Mutating a minibinder against an Rrf2 family transcriptional regulator

The target is an Rrf2 family transcriptional regulator from unclassified Candidatus Omnitrophota.

Target sequence: MKISAKTEYACQALLELALHWPKVEPVQINTIADKHKISLKFLPHILLQLKQFGYVESSRGQKGGYLLAKSPKEISLVDVVTHFNDLKIKGPVQRSKGKVGNVLAAIWEETDQVLLNHLKNINFEDIAQRERKLTKIPMYTI

Starting binder: SMSIAEKKKAVNKEMNELFEEMEALEEKYDGIKYKNGDADAYEKKASPEDKARLAELDKELSKSAKELEKLMAQE

Structure prediction before any mutation:
């Protein structure tokens, strides 16, 4: 499975919004772009799609911004990846009659299911907690 | 003839395809996936043909995004 840059940017935007959850102050697009090094050429369109999928709300006004539309616990990584990357196996498995092509196709299907199940068990609260641990290493110890 | 839901799916698919082509063009020259907003690397190295194609894709993406906004407002 290959993750496109667009899907990566969508996940980074959702992560940033998850780090602000449950705050009610909207996160500005420039904050998201600057922190995650995402081009403003793409980010507004990605956020529009995330809003259309029901993950994000936008607020209007001179200082418009974004919030998660629901708890990060309710946003699974597999659902986001599916919306932005078609999780179909790239290209059909090459089949040769009289060879183990059917066995290999079954193995590839099983491998796909392991990947899908792994992603299904990860939500954006899990990702946010992992990010907080990585960026909040104490400078002092007891 | 198409429902709003079907139109939104089609527009999302087109937007995803445009993103993929734009990404492929920029990867040819620097491998920077819009990291640091480094359009300078692309501008310095990209052929005139690839720059023109990227500009055309950017216009098409903006047009598709406006269409998606219209469809969302019709709900």
């Amino acid at each position: 499975m290959k993750i496109s840059a667009k899907t990566e940017y969508a996940c980074q935007a959702l992560l940033e919004l998850a780090l602000h959850w449950p705050k009610v102050e909207p996160v500005q697009i420039n904050t998201i772009a600057d922190k995650h090094k995402i081009s403003l050429k793409f980010l507004p369109h990605i956020l529009l799609q995330l809003k259309q999928f029901g993950y994000v709300e936008s607020s209007r006004g001179q200082k418009g911004g974004y919030l998660l539309a629901k708890s990060p616990k309710e946003i699974s990584l597999v659902d986001v990846v599916t919306h932005f990357n078609d999780l179909k196996i790239k290209g059909p498995v090459q089949r040769s009659k009289g060879k183990v092509g059917n066995v290999l196709a079954a193995i590839w299907e099983e491998t796909d299911q392991v990947l899908l199940n792994h992603l299904k068990n990860i939500n954006f609260e899990d990702i946010a907690q992992r990010e907080r641990k990585l960026t909040k290493i104490p400078m002092y110890t007891i | 003839s198409m429902s709003i839901a079907e139109k939104k799916k089609a527009v999302n698919k087109e937007m995803n395809e445009l993103f993929e082509e734009m990404e492929a063009l920029e990867e040819k020259y620097d491998g920077i996936k819009y990291k640091n907003g480094d359009a300078d690397a692309y501008e310095k190295k990209a052929s005139p043909e690839d720059k023109a194609r990227l500009a055309e894709l950017d216009k098409e993406l903006s047009k598709s995004a406006k269409e998606l906004e219209k469809l969302m407002a019709q709900e």

Nothing here has been measured: all structures and effects on binding are computed predictions.

1. The first mutation is Y34→E, in a binder loop, where the tyrosine rests against target S39 and F42. By prediction, this variant should bind about as well as the starting design, which remains the incumbent, the best design so far. The glutamate finds no lasting partner, suggesting that the tyrosine's contacts are dispensable.

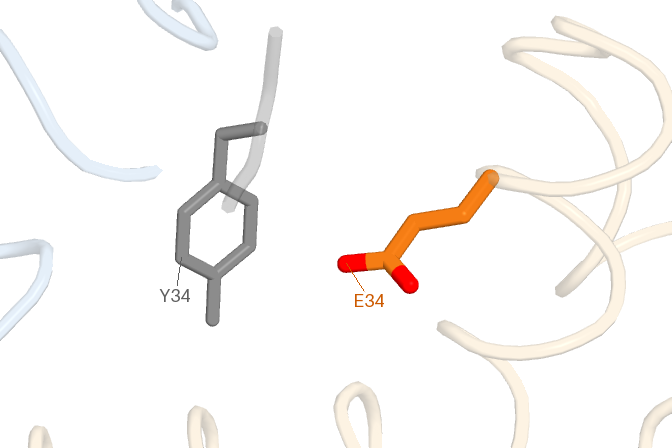
Y34→E, with no target residue near enough to draw; close-ups show old side chains in gray, new ones in orange and target residues in blue. The close-ups each come from a single predicted structure, whose polar contacts are dashed; the description keeps to bonds found in a majority of the models.

2. N16→E/Y34→V pairs the loop position with one in binder helix 1, where N16 lies against target K6 and hydrogen-bonds to Q49. Given these mutations, the binder is expected to bind far worse, and they are discarded. No reliable bound arrangement emerges. Since position 34 has already tolerated a substitution, suspicion falls on losing N16, although valine's own effect is untested.

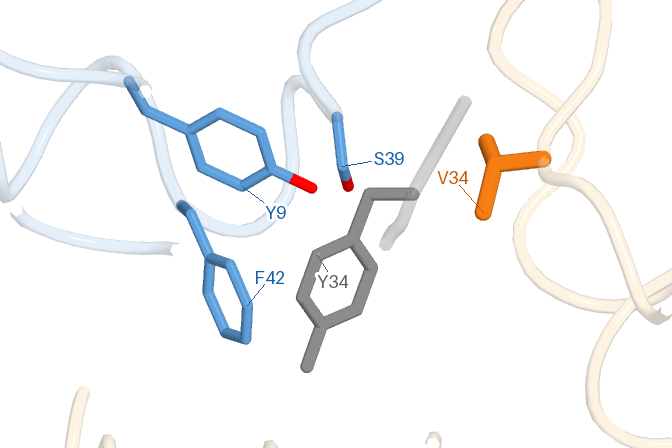
Y34→V overlaid on the incumbent's pose, with target Y9, S39 and F42.

3. K33→G/N36→G strips side chains from the binder loop, where K33 grazes target E8 and Y9, and N36 grazes target K37. The complex is predicted to be about as stable as before, so the incumbent stays. Neither glycine holds a contact, and binder Y34 slips off target S39. The loop again appears to contribute little.

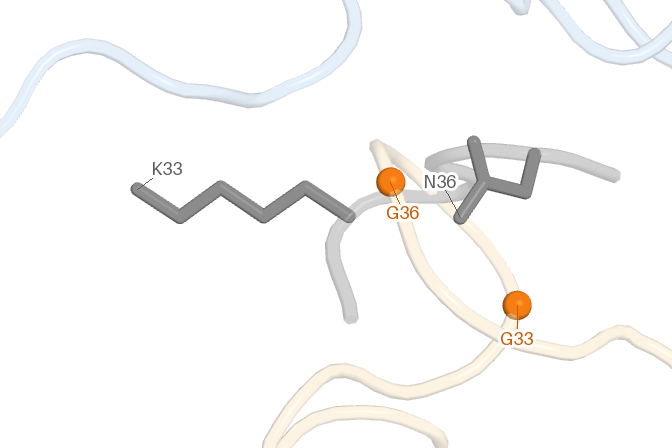
K33→G/N36→G, with no target residue near enough to draw.

4. M15→S shortens a helix 1 residue that lies against target H45 and Q49. Predicted binding is far weaker than the incumbent's, and the variant is dropped. The model cannot place it confidently on the target. This single mutation marks M15 as important, probably because its long nonpolar chain fills space that a small, polar serine leaves empty.

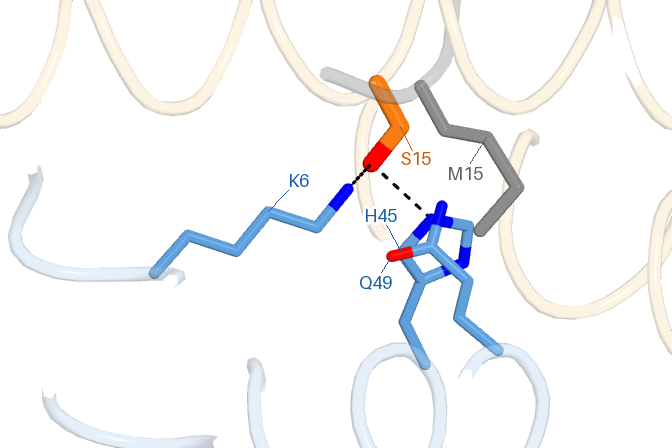
M15→S, with target K6, H45 and Q49.

5. N16→Q/Y34→V again replaces the asparagine touching target K6 and Q49 and the tyrosine touching S39 and F42. The computed effect is strongly unfavorable, and neither mutation is kept. There is no trustworthy pose to inspect. Glutamine preserves the amide but adds a carbon, as glutamate does, so position 16 may demand asparagine's shorter reach. Both variants contain Y34→V, however, so that remains an inference.

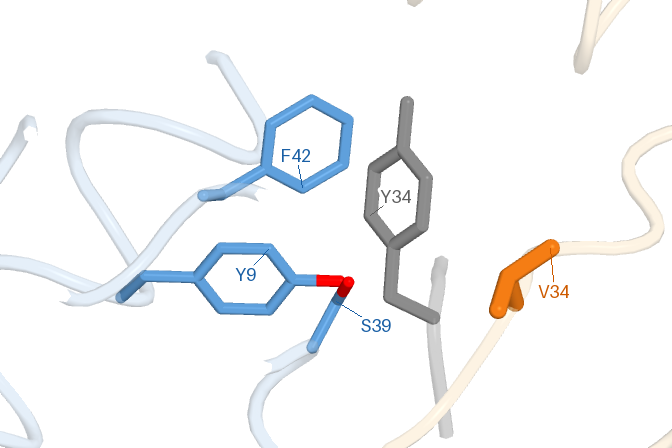
Y34→V, with target Y9, S39 and F42.

6. A65→S adds a hydroxyl in binder helix 3, where the alanine sits against target H45. This binder is predicted to bind more strongly and becomes the incumbent. Serine keeps the packing and gains a hydrogen bond to H45. The likely lesson is that a small residue beside a histidine can supply a polar partner with little extra bulk.

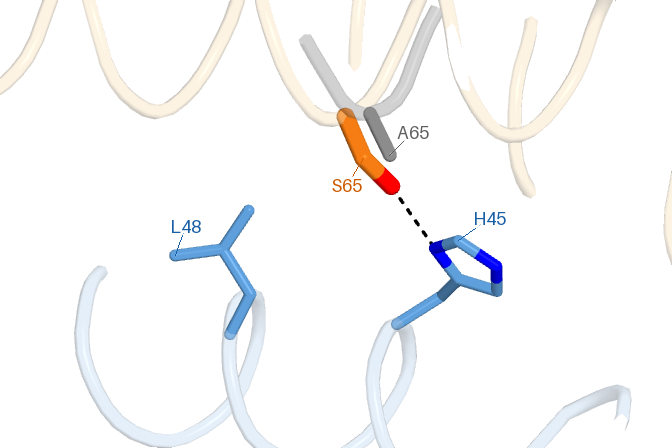
A65→S, with target H45 and L48.

7. M22→D puts a charge in helix 1, where methionine leans on target F42. The variant is expected to bind about as tightly as the incumbent and is not adopted. Aspartate still touches F42 and forms a salt bridge with target K41. Elsewhere, binder N16 meets target F84, while binder E20 approaches the like-charged target D86. Gains and costs may cancel: a new salt bridge does not guarantee improvement.

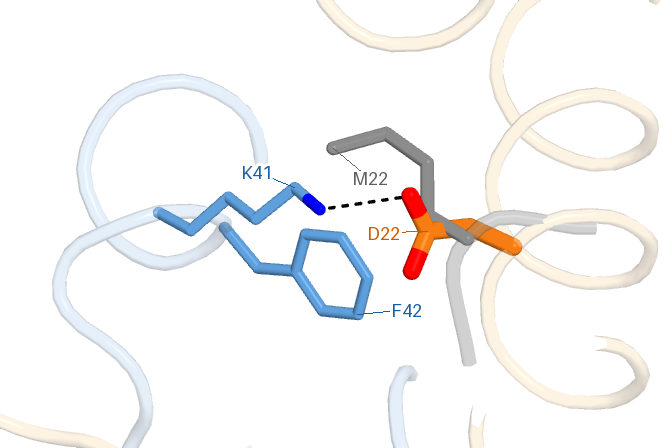
M22→D, with target K41 and F42.

8. F19→M replaces a helix 1 ring that contacts target K6, F42, H45 and I46. With methionine, the binder is predicted to bind better, and this variant becomes the incumbent. M19 retains K6, F42 and I46 but leaves H45, against which binder S65 also stops packing. Binder N16 gains target F84, and binder E20 settles against target K6, though close to D86. A flexible nonpolar chain plausibly fits this patch better than a rigid ring, letting its neighbors adjust.

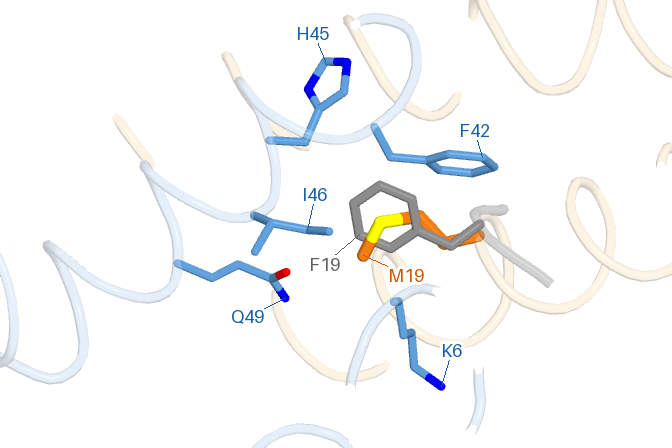
F19→M, with target K6, F42, H45, I46 and Q49.

9. E27→F/L68→Q alters both binding helices. Binder E27 forms a salt bridge with target K2, while L68 nestles against target L48, Q49 and Q52. The modelled complex is less stable, so the incumbent stands. F27 has no steady partner; Q68 keeps L48 and hydrogen-bonds to Q52 but loses Q49, and binder N16 leaves target F84. Either the missing salt bridge or a polar group beside L48 could be responsible.

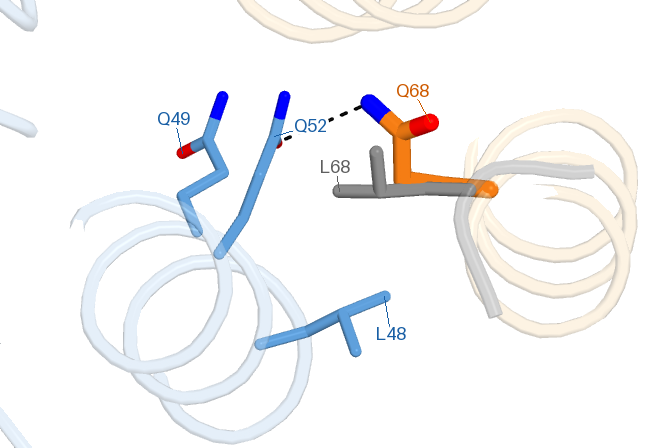
L68→Q, with target L48, Q49 and Q52.

10. E23→S/E27→Q removes charges from helix 1. E23 touches target A5 and hydrogen-bonds to its backbone, and E27 pairs with target K2. Predicted binding is on par with the incumbent's, and the mutations are not carried forward. S23 only brushes A5 and F42, Q27 has no stable contact, and binder Y34 regains target S39. The K2 salt bridge thus looks optional, which points tentatively to L68→Q as the problem in variant 9.

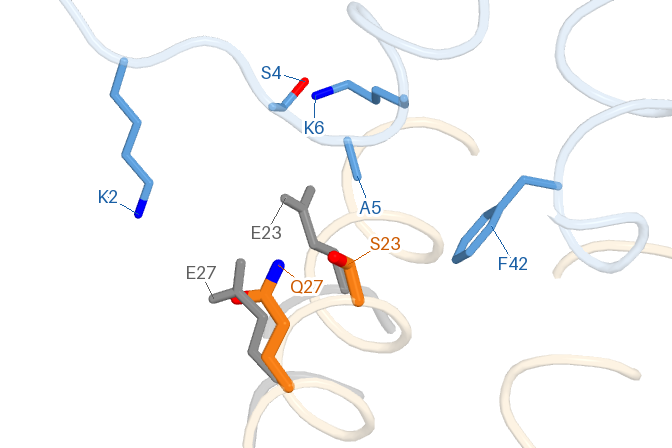
E23→S/E27→Q, with target K2, S4, A5, K6 and F42.

11. M19→T/L54→R changes the methionine touching target K6, F42 and I46, along with a helix 3 leucine that skims target K41. The prediction is unfavorable, and the pair is set aside. T19 no longer reaches I46, and R54 brings a positive charge near K41. Binder E20 stops packing against target K6, although S65 recovers its packing with H45. Both poorer filling and charge repulsion are plausible causes.

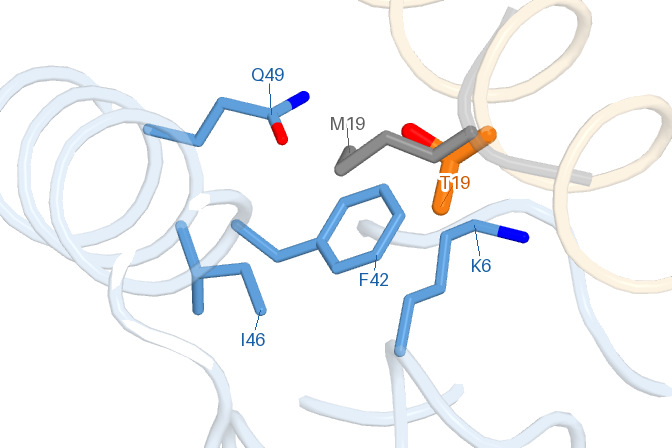
M19→T, with target K6, F42, I46 and Q49.

12. M19→A/K33→Q revisits the same methionine, together with a loop lysine that now has no steady target contact. This binder is expected to bind more weakly than the incumbent and is rejected. Q33 remains unengaged, while A19 keeps target K6 and F42 but misses I46. Binder N16 trades packing against K6 for a hydrogen bond, and E20 loses both its packing and its salt bridge there. Alanine and threonine alike fall short of I46, suggesting that position 19 needs length, though neither is tested alone.

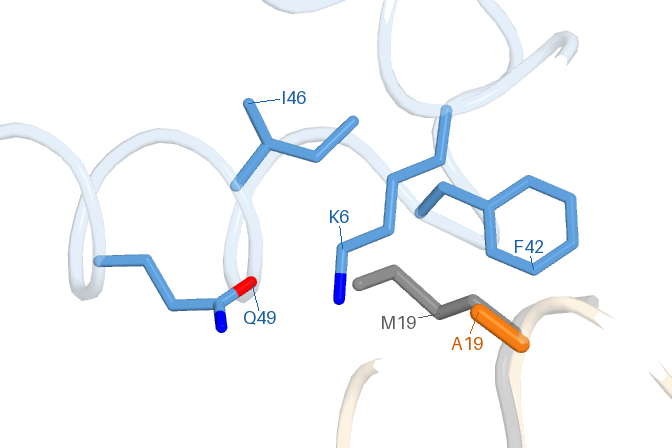
M19→A, with target K6, F42, I46 and Q49.

13. K8→L/E20→D changes helix 1 at a lysine resting on target Q52 and a glutamate that packs and forms a salt bridge with target K6 while lying near D86. The variant is predicted to bind more tightly, and it takes over as incumbent. L8 still touches Q52. The shorter D20 preserves both interactions with K6 and is no longer close to D86. Relief of repulsion is a reasonable explanation, but leucine may also suit its site, and the contributions cannot be separated.

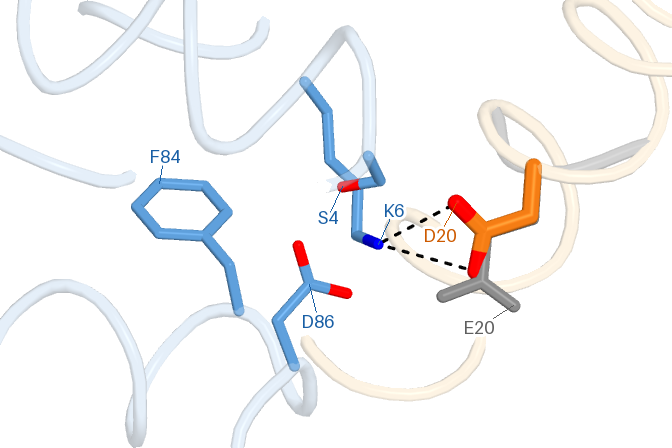
E20→D, with target S4, K6, F84 and D86.

14. E69→V swaps a helix 3 glutamate lying against target L48 for a nonpolar residue. The binder is expected to bind much as before, so E69 stays. Valine makes the same contact, which suggests that this position has little preference between a charged and a nonpolar side chain.

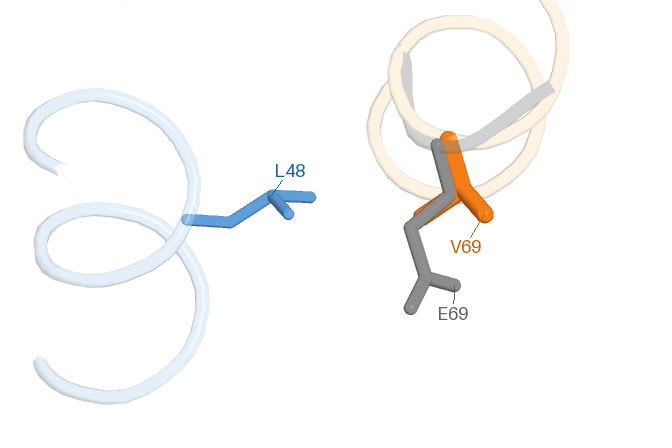
E69→V, with target L48.

15. E75→I changes the binder's terminal residue, which only brushes target Q52. The complex is computed to be about equally stable, and the incumbent is retained. Isoleucine makes no persistent contact; a nonpolar group presumably offers little without a surface to settle on.

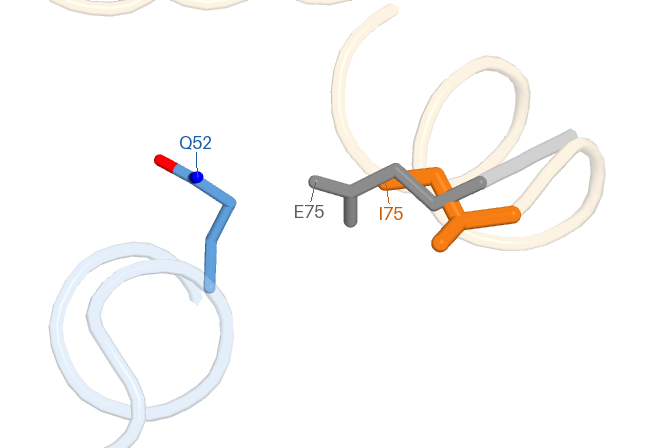
E75→I, with target Q52.

16. N12→E/M22→Q changes helix 1 where N12 hydrogen-bonds to target Q49 and Q52 and touches F53, and where M22 meets target F42. Predicted binding is far weaker, and the variant is discarded. No dependable pose is found. Position 22 has already tolerated aspartate, so N12→E is the likelier cause: glutamate is longer, charged and lacks asparagine's side-chain hydrogen-bond donor. The pairing leaves this unproven.

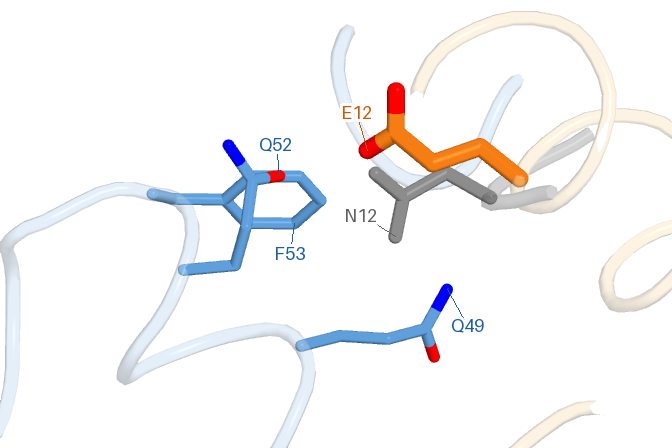
N12→E overlaid on the incumbent's pose, with target Q49, Q52 and F53.

The best design overall is variant 13, carrying K8→L/F19→M/E20→D/A65→S. It is predicted to bind far better than the starting design, with a confidently modelled interface.

Final binder: SMSIAEKLKAVNKEMNELMDEMEALEEKYDGIKYKNGDADAYEKKASPEDKARLAELDKELSKSSKELEKLMAQE

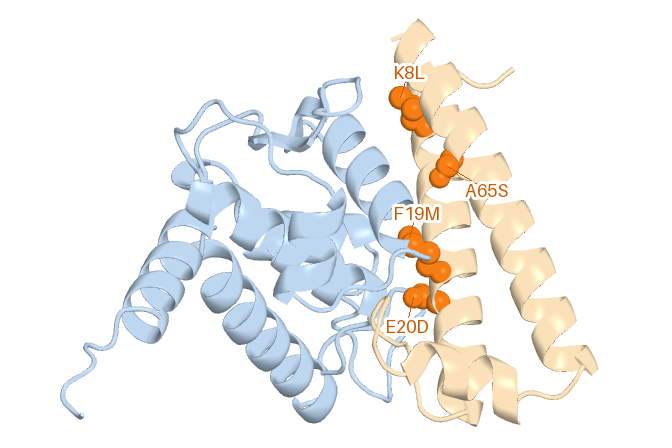
The final complex, with the target in pale blue, the binder in pale orange and side chains that differ from the start as orange spheres.

The predictions favor a binder whose helices 1 and 3 cover the target helix running from F42 to F53, with helix 1 also reaching K6. Binder M15 has the clearest individual support, as a long nonpolar residue against target H45 and Q49. Asparagines at 12 and 16, both hydrogen-bonding to target Q49, appear worth preserving, though that evidence comes from paired mutations. Position 19 favors a flexible nonpolar chain that reaches target I46, and position 65 a serine that hydrogen-bonds to target H45. Leucine at 8 beside target Q52 and a short acid at 20 beside target K6 are favored as a pair, and position 68 probably prefers leucine against target L48.

The binder loop and positions 22, 23, 27, 69 and 75 accept some substitutions with little predicted change. The predictions argue against shrinking binder residues 15 or 19 and, less directly, against lengthening 12 or 16 or placing like charges next to target K41 or D86.